# Substitutions in a minibinder against an AIG2-like protein

The target was a gamma-glutamylcyclotransferase AIG2-like domain-containing protein from Actinomycetota, possibly one domain of it: MSKQCRVVDEVFCYGTLLPGEQRWPFLAPFVLEHEPDQVSGRLYDTGLGYPAALFDRVGIIHGIRFRLESKRISEALTLLDEIEGAVEGLYHRVFLVTAMGFGVHAYQYGGDLKGLIDLPNGNWLAHQ

The starting design was a minibinder of 71 residues: QRERRPGISAEVLREVLRAALAQLAAMPPEEDRARRAEFLPGDPVHRAFIERVERQARTDPEIRELLRELQ

Co-folded model of the target and the binder:
């Protein structure tokens, strides 16, 4: 069986999945490497203890790009999709190209836009 | 219609639980209590995961012990 495209095995995280944050344990088992990176978009504080990213808005979002075990990527994404979307699809997985040129999975906010607090610096950890 | 999703293996459940315990072991005691509360029924995201863990704990002694240590 020939491969027709490369598997995307990197995830860009900007919030509660980051090391030291509350949902890190869901990502940690799969991580091989990480590096700081940026994506285009706008970051918001939901007021509920976690951020919201809209990647189709003007701005810069700072985060970490994680390379995950390629053989386990389907199981990793299944779990992360559950964690990010377990409450009625609040976050949706999308594909992005980062500022450093890497293709990544990332989670875009799909919930209510009312009440979001703009984070113009695009950096969740610095905001806390 | 909801999409059917592949199951999450018992091994991944154990790995996540171990990562959570490792994170807690690195925390000051006062922060430890706050972080443990995130795995209790009240956080809908963690709640769904814990329900899956509780089902597996019925037949998996290692998962049962890891869950006990977390709570």
């Amino acid at each position: 069986m020939s491969k027709q495209c490369r598997v995307v095995d990197e995830v860009f995280c900007y919030g509660t999945l980051l090391p030291g944050e509350q949902r890190w344990p869901f990502l940690a088992p799969f991580v091989l490497e990480h590096e700081p990176d940026q994506v285009s978009g706008r970051l918001y504080d939901t007021g509920l203890g976690y951020p919201a990213a809209l990647f189709d808005r003007v701005g810069i979002i700072h985060g970490i790009r994680f390379r995950l075990e390629s053989k386990r990527i389907s199981e990793a994404l299944t779990l992360l999709d559950e964690i990010e979307g377990a409450v009625e699809g609040l976050y949706h997985r999308v594909f992005l190209v980062t500022a450093m040129g890497f293709g990544v999975h990332a989670y875009q906010y799909g919930g209510d836009l009312k009440g979001l607090i703009d984070l113009p610096n695009g950096n969740w950890l610095a905001h806390q | 219609q909801r999409e059917r999703r592949p199951g999450i293996s018992a091994e991944v459940l154990r790995e996540v639980l171990r990562a959570a315990l490792a994170q807690l072991a690195a925390m000051p005691p006062e922060e430890d209590r706050a972080r443990r509360a995130e795995f209790l029924p009240g956080d809908p995201v963690h709640r769904a995961f814990i329900e899956r863990v509780e089902r597996q704990a019925r037949t998996d002694p290692e998962i049962r012990e890891l869950l006990r240590e977390l709570q």

The site had two parts. One ran from a target loop, G20 to R23, into a helical stretch carrying the nonpolar P25, F26, P29 and F30. The other comprised the target's R72 and the helical residues after it, where L79 and I83 lay among the acidic E75 and E82.

The starting binder laid V12, V16, A19 and A20 of its first helix over the prolines and phenylalanines. Its second helix met the target loop, and its third reached target R23, F26, E82 and I83. All structures and outcomes here are a structural model's predictions, plausible but not verified by experiment.

## 1. V16->I

The substitution V16->I, in the binder's first helix, left predicted binding about where it started. Valine rested against the target's P25 and F26, and isoleucine did the same. Nearby contacts shifted, with binder V45 reaching target F26 and binder I8 leaving target T78. The extra methyl group apparently fitted without adding much, and the starting design remained the running best.

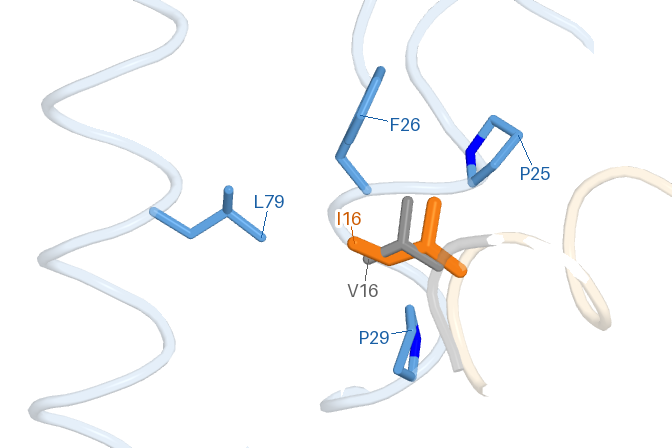
V16->I is shown with the old side chain in gray, the new one in orange and target P25, F26, P29 and L79 in blue. These views use one predicted model apiece and draw its polar contacts as dashes; some don't hold up in repeat predictions, and the text doesn't count them.

## 2. R5->F

R5->F, in the binder's N-terminal loop, was predicted to strengthen binding, and this design became the running best. Arginine had only grazed target T78, whereas phenylalanine settled against L79, E82 and I83. An aromatic ring suits such a patch because it can cover leucine, isoleucine and the nonpolar stem of a glutamate.

The binder's R2 and R4 also formed salt bridges with target E82, taking over from binder R52, and R4 hydrogen-bonded to the E82 backbone. The ring probably anchored the loop where those arginines could be useful.

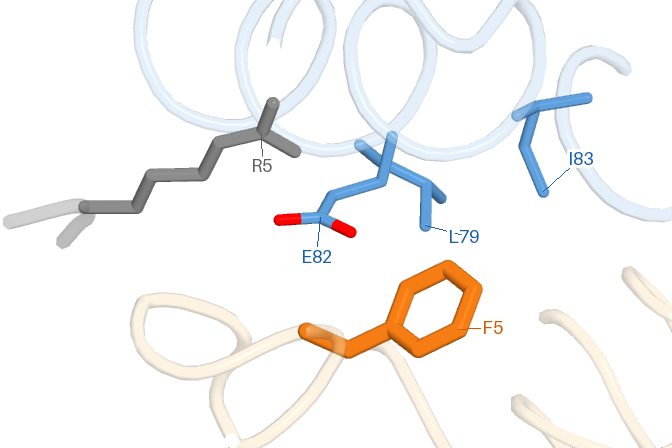
R5->F is shown beside target L79, E82 and I83, with the old binder laid onto the new pose.

## 3. E15->Y and R35->T

Together, E15->Y in the first helix and R35->T in the second were computed to be strongly unfavorable. Binder E15 had lain against target P29 and formed a salt bridge with R72; tyrosine touched P25 and P29 but offered no charge. Binder R35 had hydrogen-bonded to the backbone of target G20 and leaned on E21 and Q22, while the short threonine scarcely reached Q22.

The binder also adopted a different pose. Either lost polar link could have been responsible, and neither substitution was kept.

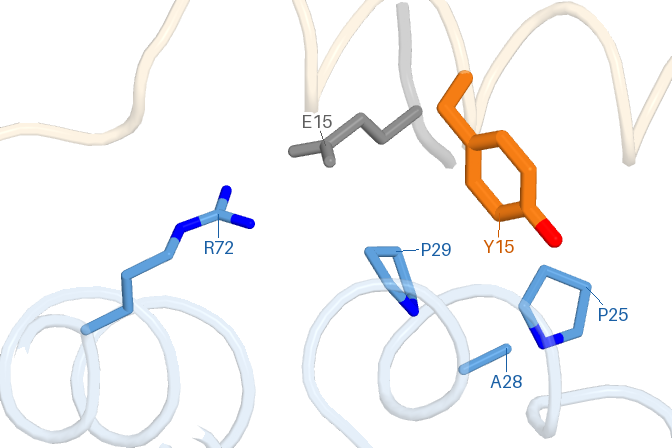
E15->Y is shown with target P25, A28, P29 and R72.

## 4. D32->A

Predicted binding strengthened with D32->A, in the binder's second helix, so it joined F5 in the running best. Neither aspartate nor alanine made a lasting contact with the target, and the interface did not explain the gain. Alanine generally favors a helix more than aspartate does, so a steadier binder is one possibility.

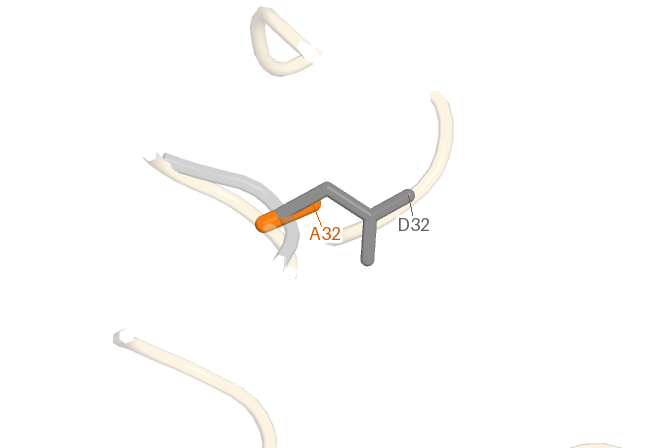
D32->A is shown with no target residue near enough to draw.

## 5. V12->T

V12->T, in the first helix, was computed to be roughly neutral and was not carried forward. Threonine has nearly the shape of valine, and it kept the packing against target F30 and E75 while adding hydrogen bonds to R72 and E75. Those bonds may only have repaid the cost of taking a hydroxyl out of water.

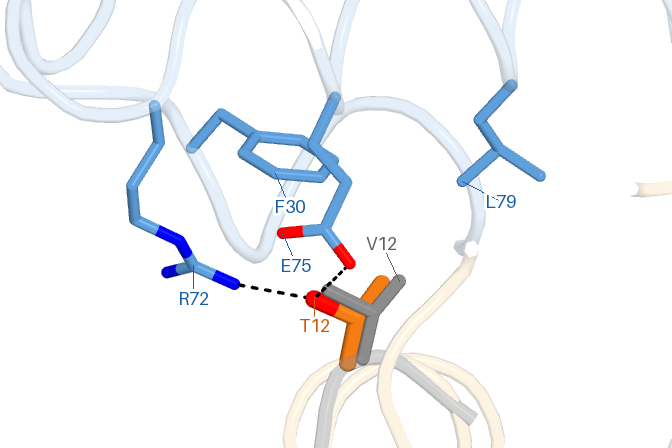
V12->T is shown among target F30, R72, E75 and L79.

## 6. F5->R and S9->T

The design carrying F5->R and S9->T, both in the N-terminal loop, was predicted to weaken binding greatly, and the running best stood. Threonine preserved serine's side-chain and backbone hydrogen bonds to target E75. Arginine, however, gave up the ring's hold on target L79, E82 and I83 and found no stable partner. Binder R4 lost its bond to the E82 backbone, and binder D43 its salt bridge with target R23.

Position 5 was the likelier cause, since design 2 had already compared these two residues there in isolation.

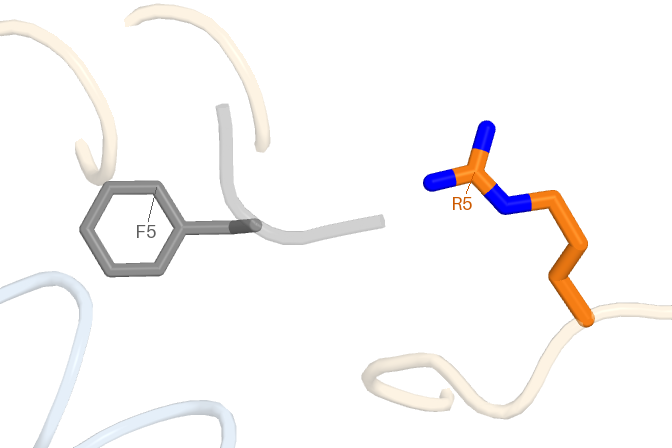
F5->R is shown with the old binder laid onto the new pose and no target residue within drawing range.

## 7. P41->G and H46->W

Combining P41->G, in the loop after the second helix, with H46->W, in the third helix, was computed to be favorable. Both entered the running best. Histidine had sat against target Q22, R23 and F26; tryptophan covered P25 and F26 and hydrogen-bonded to the Q22 backbone. Elsewhere, binder F39 reached target P25, and the backbone of binder F5 bonded to target E82.

Position 41 had no persistent target contact before or after, although glycine could have relaxed a loop that proline constrained. The indole made the more visible change, but this design could not apportion the credit.

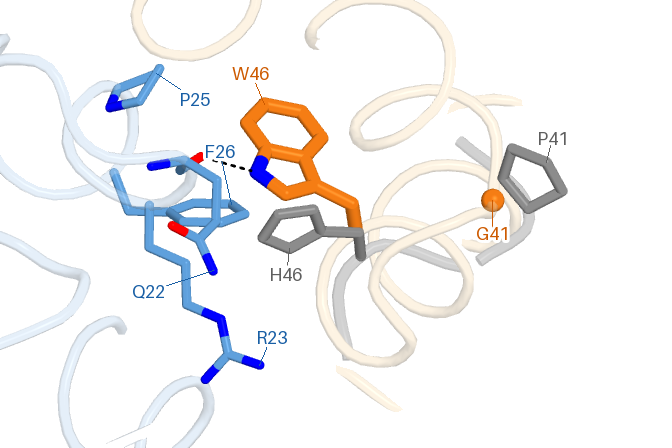
H46->W and P41->G are shown with target Q22, R23, P25 and F26.

## 8. Q23->F

Q23->F, in the first helix, made no appreciable difference to predicted binding and was set aside. Glutamine had touched target P25 and hydrogen-bonded to the E21 backbone. Phenylalanine spread across G20, E21, W24 and P25 but could not make that bond, and binder R35 lost its hold on E21 too. Broader packing seemed to balance the lost polar contacts.

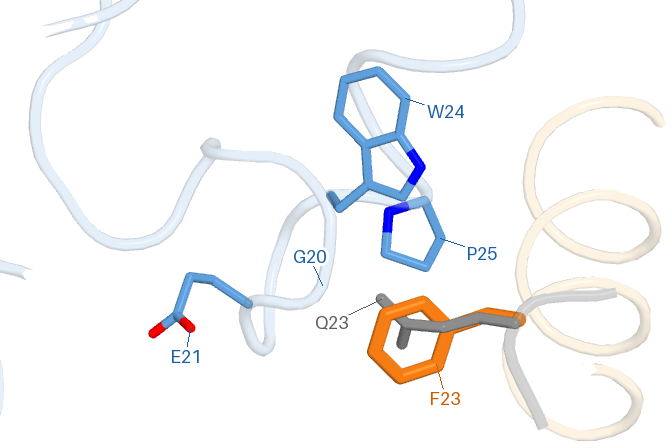
Q23->F is shown against target G20, E21, W24 and P25.

## 9. W46->Y

With W46->Y, computed binding was essentially unchanged, so tryptophan stayed. Tyrosine retained the hydrogen bond to the backbone of target Q22 and the contact with F26, while touching R23 in place of P25. Both side chains pair an aromatic surface with a hydrogen-bond donor, though their similarity left open whether either feature was needed.

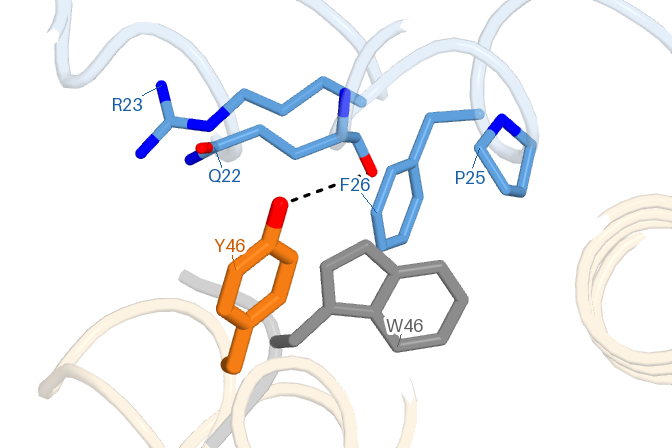
W46->Y is shown beside target Q22, R23, P25 and F26.

## 10. E15->R

On its own, E15->R was predicted to weaken binding sharply, and it was dropped. The salt bridge to target R72 and the contact with P29 both vanished. The binder took another pose, in which the new arginine merely brushed target E75, T78 and L79.

In the old pose, this substitution would have put a positive charge near R72. That suggested the original charge pair helped set the position of the first helix, which also fitted the result with tyrosine in design 3.

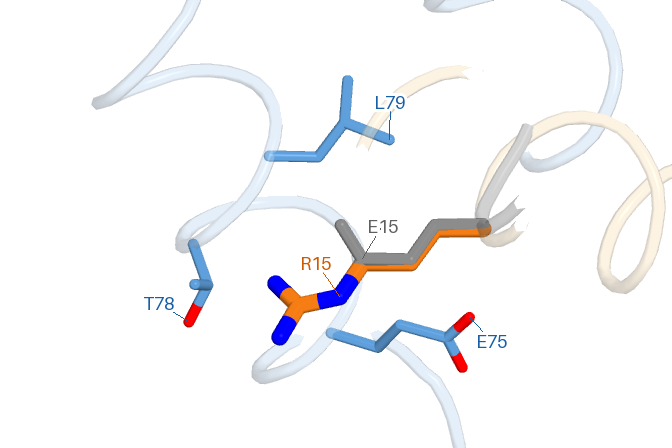
E15->R is shown with target E75, T78 and L79, the old binder having been laid onto the new pose.

## 11. W46->L

W46->L was computed to be neither favorable nor unfavorable, leaving the running best in place. Leucine kept only the contact with target F26. Meanwhile binder F39 also reached F26, and binder R4 gained a salt bridge with target E88. Position 46 evidently needed neither a ring nor the bond to target Q22, perhaps because other contacts could compensate.

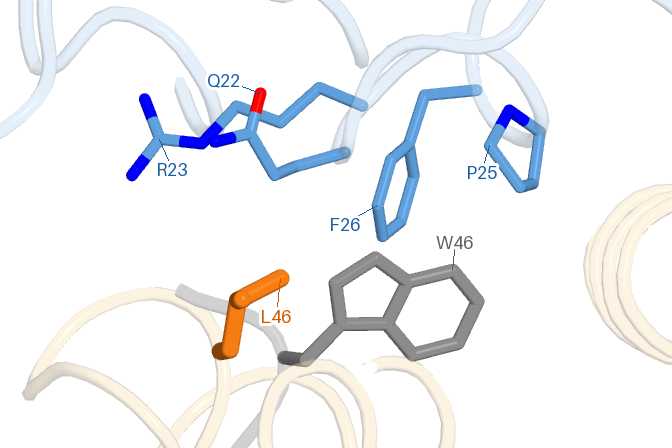
W46->L is shown with target Q22, R23, P25 and F26.

## 12. E15->Q and F39->A

Pairing E15->Q with F39->A, in the second helix, was predicted to weaken binding, and neither was retained. The pose changed: glutamine lost target R72 and P29 and only skimmed E75 and L79, while alanine lost phenylalanine's contact with target P25.

Glutamine is close to glutamate in size but uncharged, so the result again pointed toward the charge at position 15. A contribution from the missing ring could not be excluded.

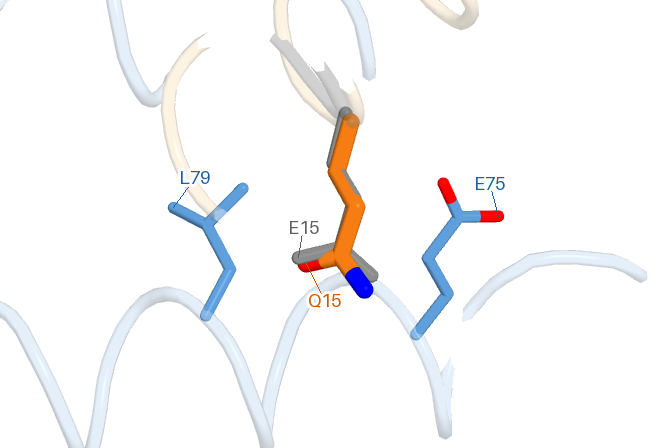
E15->Q is shown near target E75 and L79, with the old binder laid onto the new pose.

## 13. R2->Y and R4->P

The N-terminal substitutions R2->Y and R4->P were together computed to be highly unfavorable and were discarded. Binder R2 had formed salt bridges with target E82 and E88 and lain against V87. Binder R4 had held both the side chain and the backbone of E82. Neither replacement engaged the target steadily, and the binder sat differently.

Losing positive charge beside this acidic patch was a plausible cause. Proline might also have distorted the loop, and the effects could not be separated.

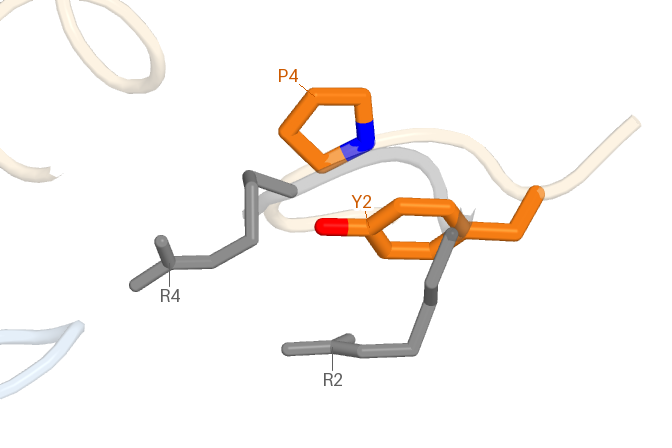
R2->Y and R4->P are shown with the old binder laid onto the new pose and no target residue close enough to draw.

## 14. P6->A and W46->H

Predicted binding held about level when P6->A, in the N-terminal loop, was combined with W46->H, and the running best did not change. Proline had made only glancing contact with target E82, and alanine made none that lasted. Histidine returned to target Q22, R23 and F26 without tryptophan's backbone hydrogen bond.

Along with the tyrosine and leucine designs, this cast doubt on tryptophan as the source of the gain in design 7. Binder G41 may have mattered, but it was never tested alone.

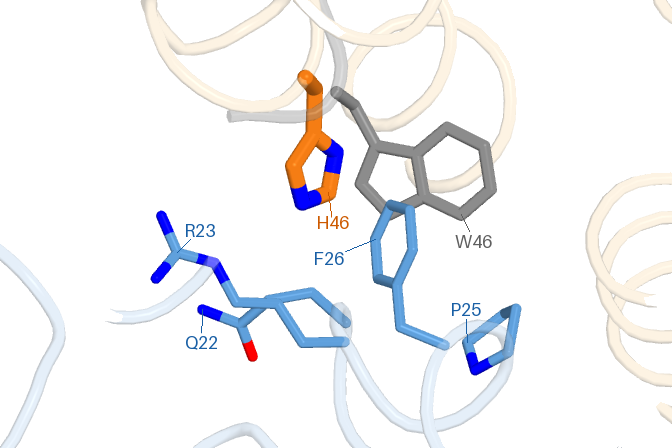
W46->H is shown next to target Q22, R23, P25 and F26.

## 15. F39->T

F39->T was computed to have little effect and was not adopted. Threonine gave up the ring's packing on target P25, while the backbone of binder S9 regained a hydrogen bond to target E75. The ring thus appeared dispensable, which made E15->Q the more probable source of the loss in design 12.

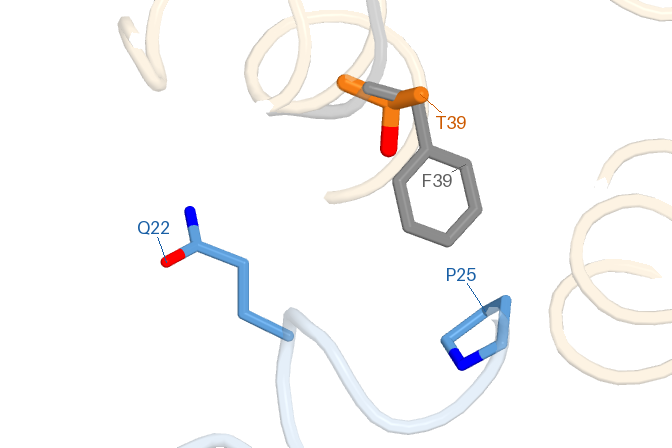
F39->T is shown with target Q22 and P25.

## 16. S9->T and F39->W

The design with S9->T and F39->W was predicted to bind about as well as the running best, which it did not replace. Threonine lost serine's hydrogen bond to target E75. Tryptophan stayed on target P25 and added a bond to the Q22 backbone. A loss and a gain may have cancelled, or both positions may simply have been tolerant.

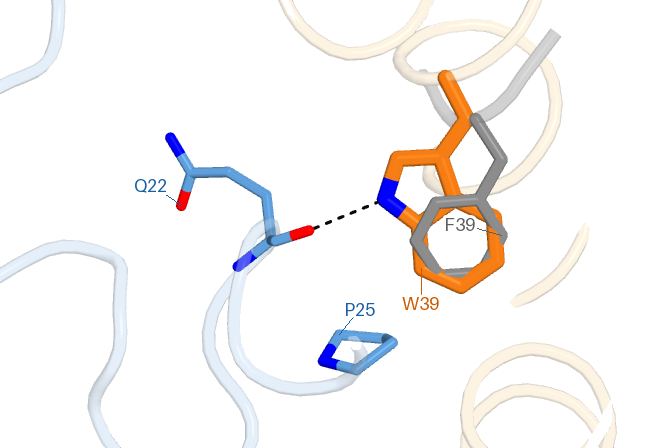
F39->W is shown beside target Q22 and P25.

## 17. Q23->S

Shortening the side chain with Q23->S neither strengthened nor weakened predicted binding appreciably, and glutamine was kept. Serine lost the hydrogen bond to the backbone of target E21 and hardly reached W24 and P25, while binder F39 picked up target Q22. With both a large ring and a small polar group tolerated, position 23 seemed to bear little load.

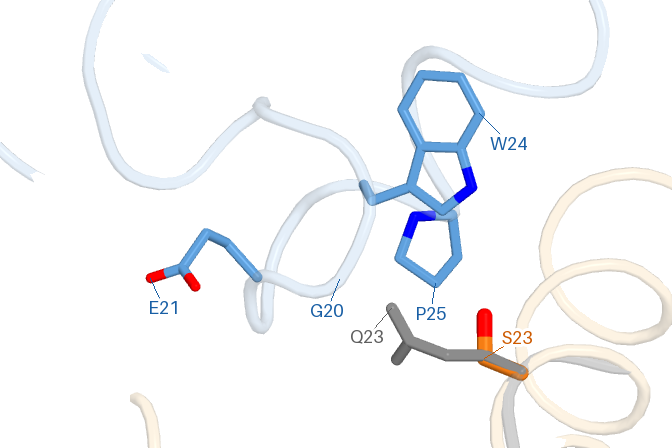
Q23->S is shown with target G20, E21, W24 and P25.

## The best design and what the target wants

Design 7 was the best overall: QRERFPGISAEVLREVLRAALAQLAAMPPEEARARRAEFLGGDPVWRAFIERVERQARTDPEIRELLRELQ

It carried R5->F, D32->A, P41->G and H46->W. It was predicted to bind far more strongly than the start, and its interface was modelled with confidence.

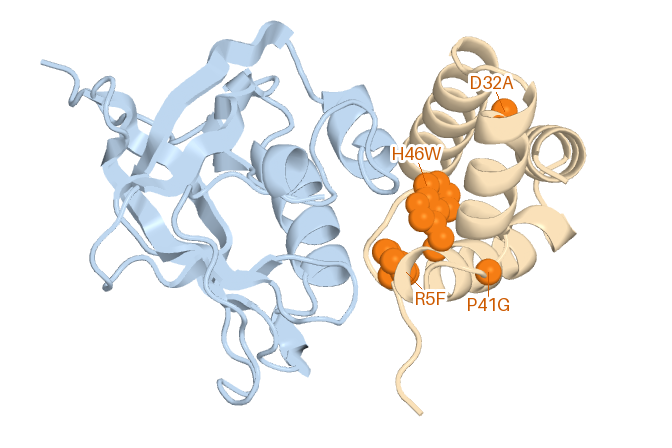
The whole final complex is shown with the target in pale blue, the binder in pale orange and the side chains that differ from the start as orange spheres.

The predictions favored an N-terminal loop with phenylalanine at binder position 5, covering target L79 and I83, and arginines at 2 and 4 facing the acidic patch around target E82. The arginines were tested only as a pair. Glutamate was favored at binder position 15, opposite target R72, and every design that replaced it changed pose and was computed to be unfavorable.

Between these anchors, the favored binder covered target P25, F26, P29 and F30 with mostly nonpolar side chains, including V16, A19, A20, V45 and F49. Binder positions 12 and 16 accepted similarly shaped residues, while 23, 39 and 46 accepted quite different ones, and extra bulk or hydrogen bonds there brought no clear predicted gain of their own. Away from the interface, alanine was favored at 32, and glycine at 41 possibly helped.

The changes to avoid, by these predictions, were putting arginine at binder position 5, replacing R2 and R4 together, and removing or reversing the negative charge at 15.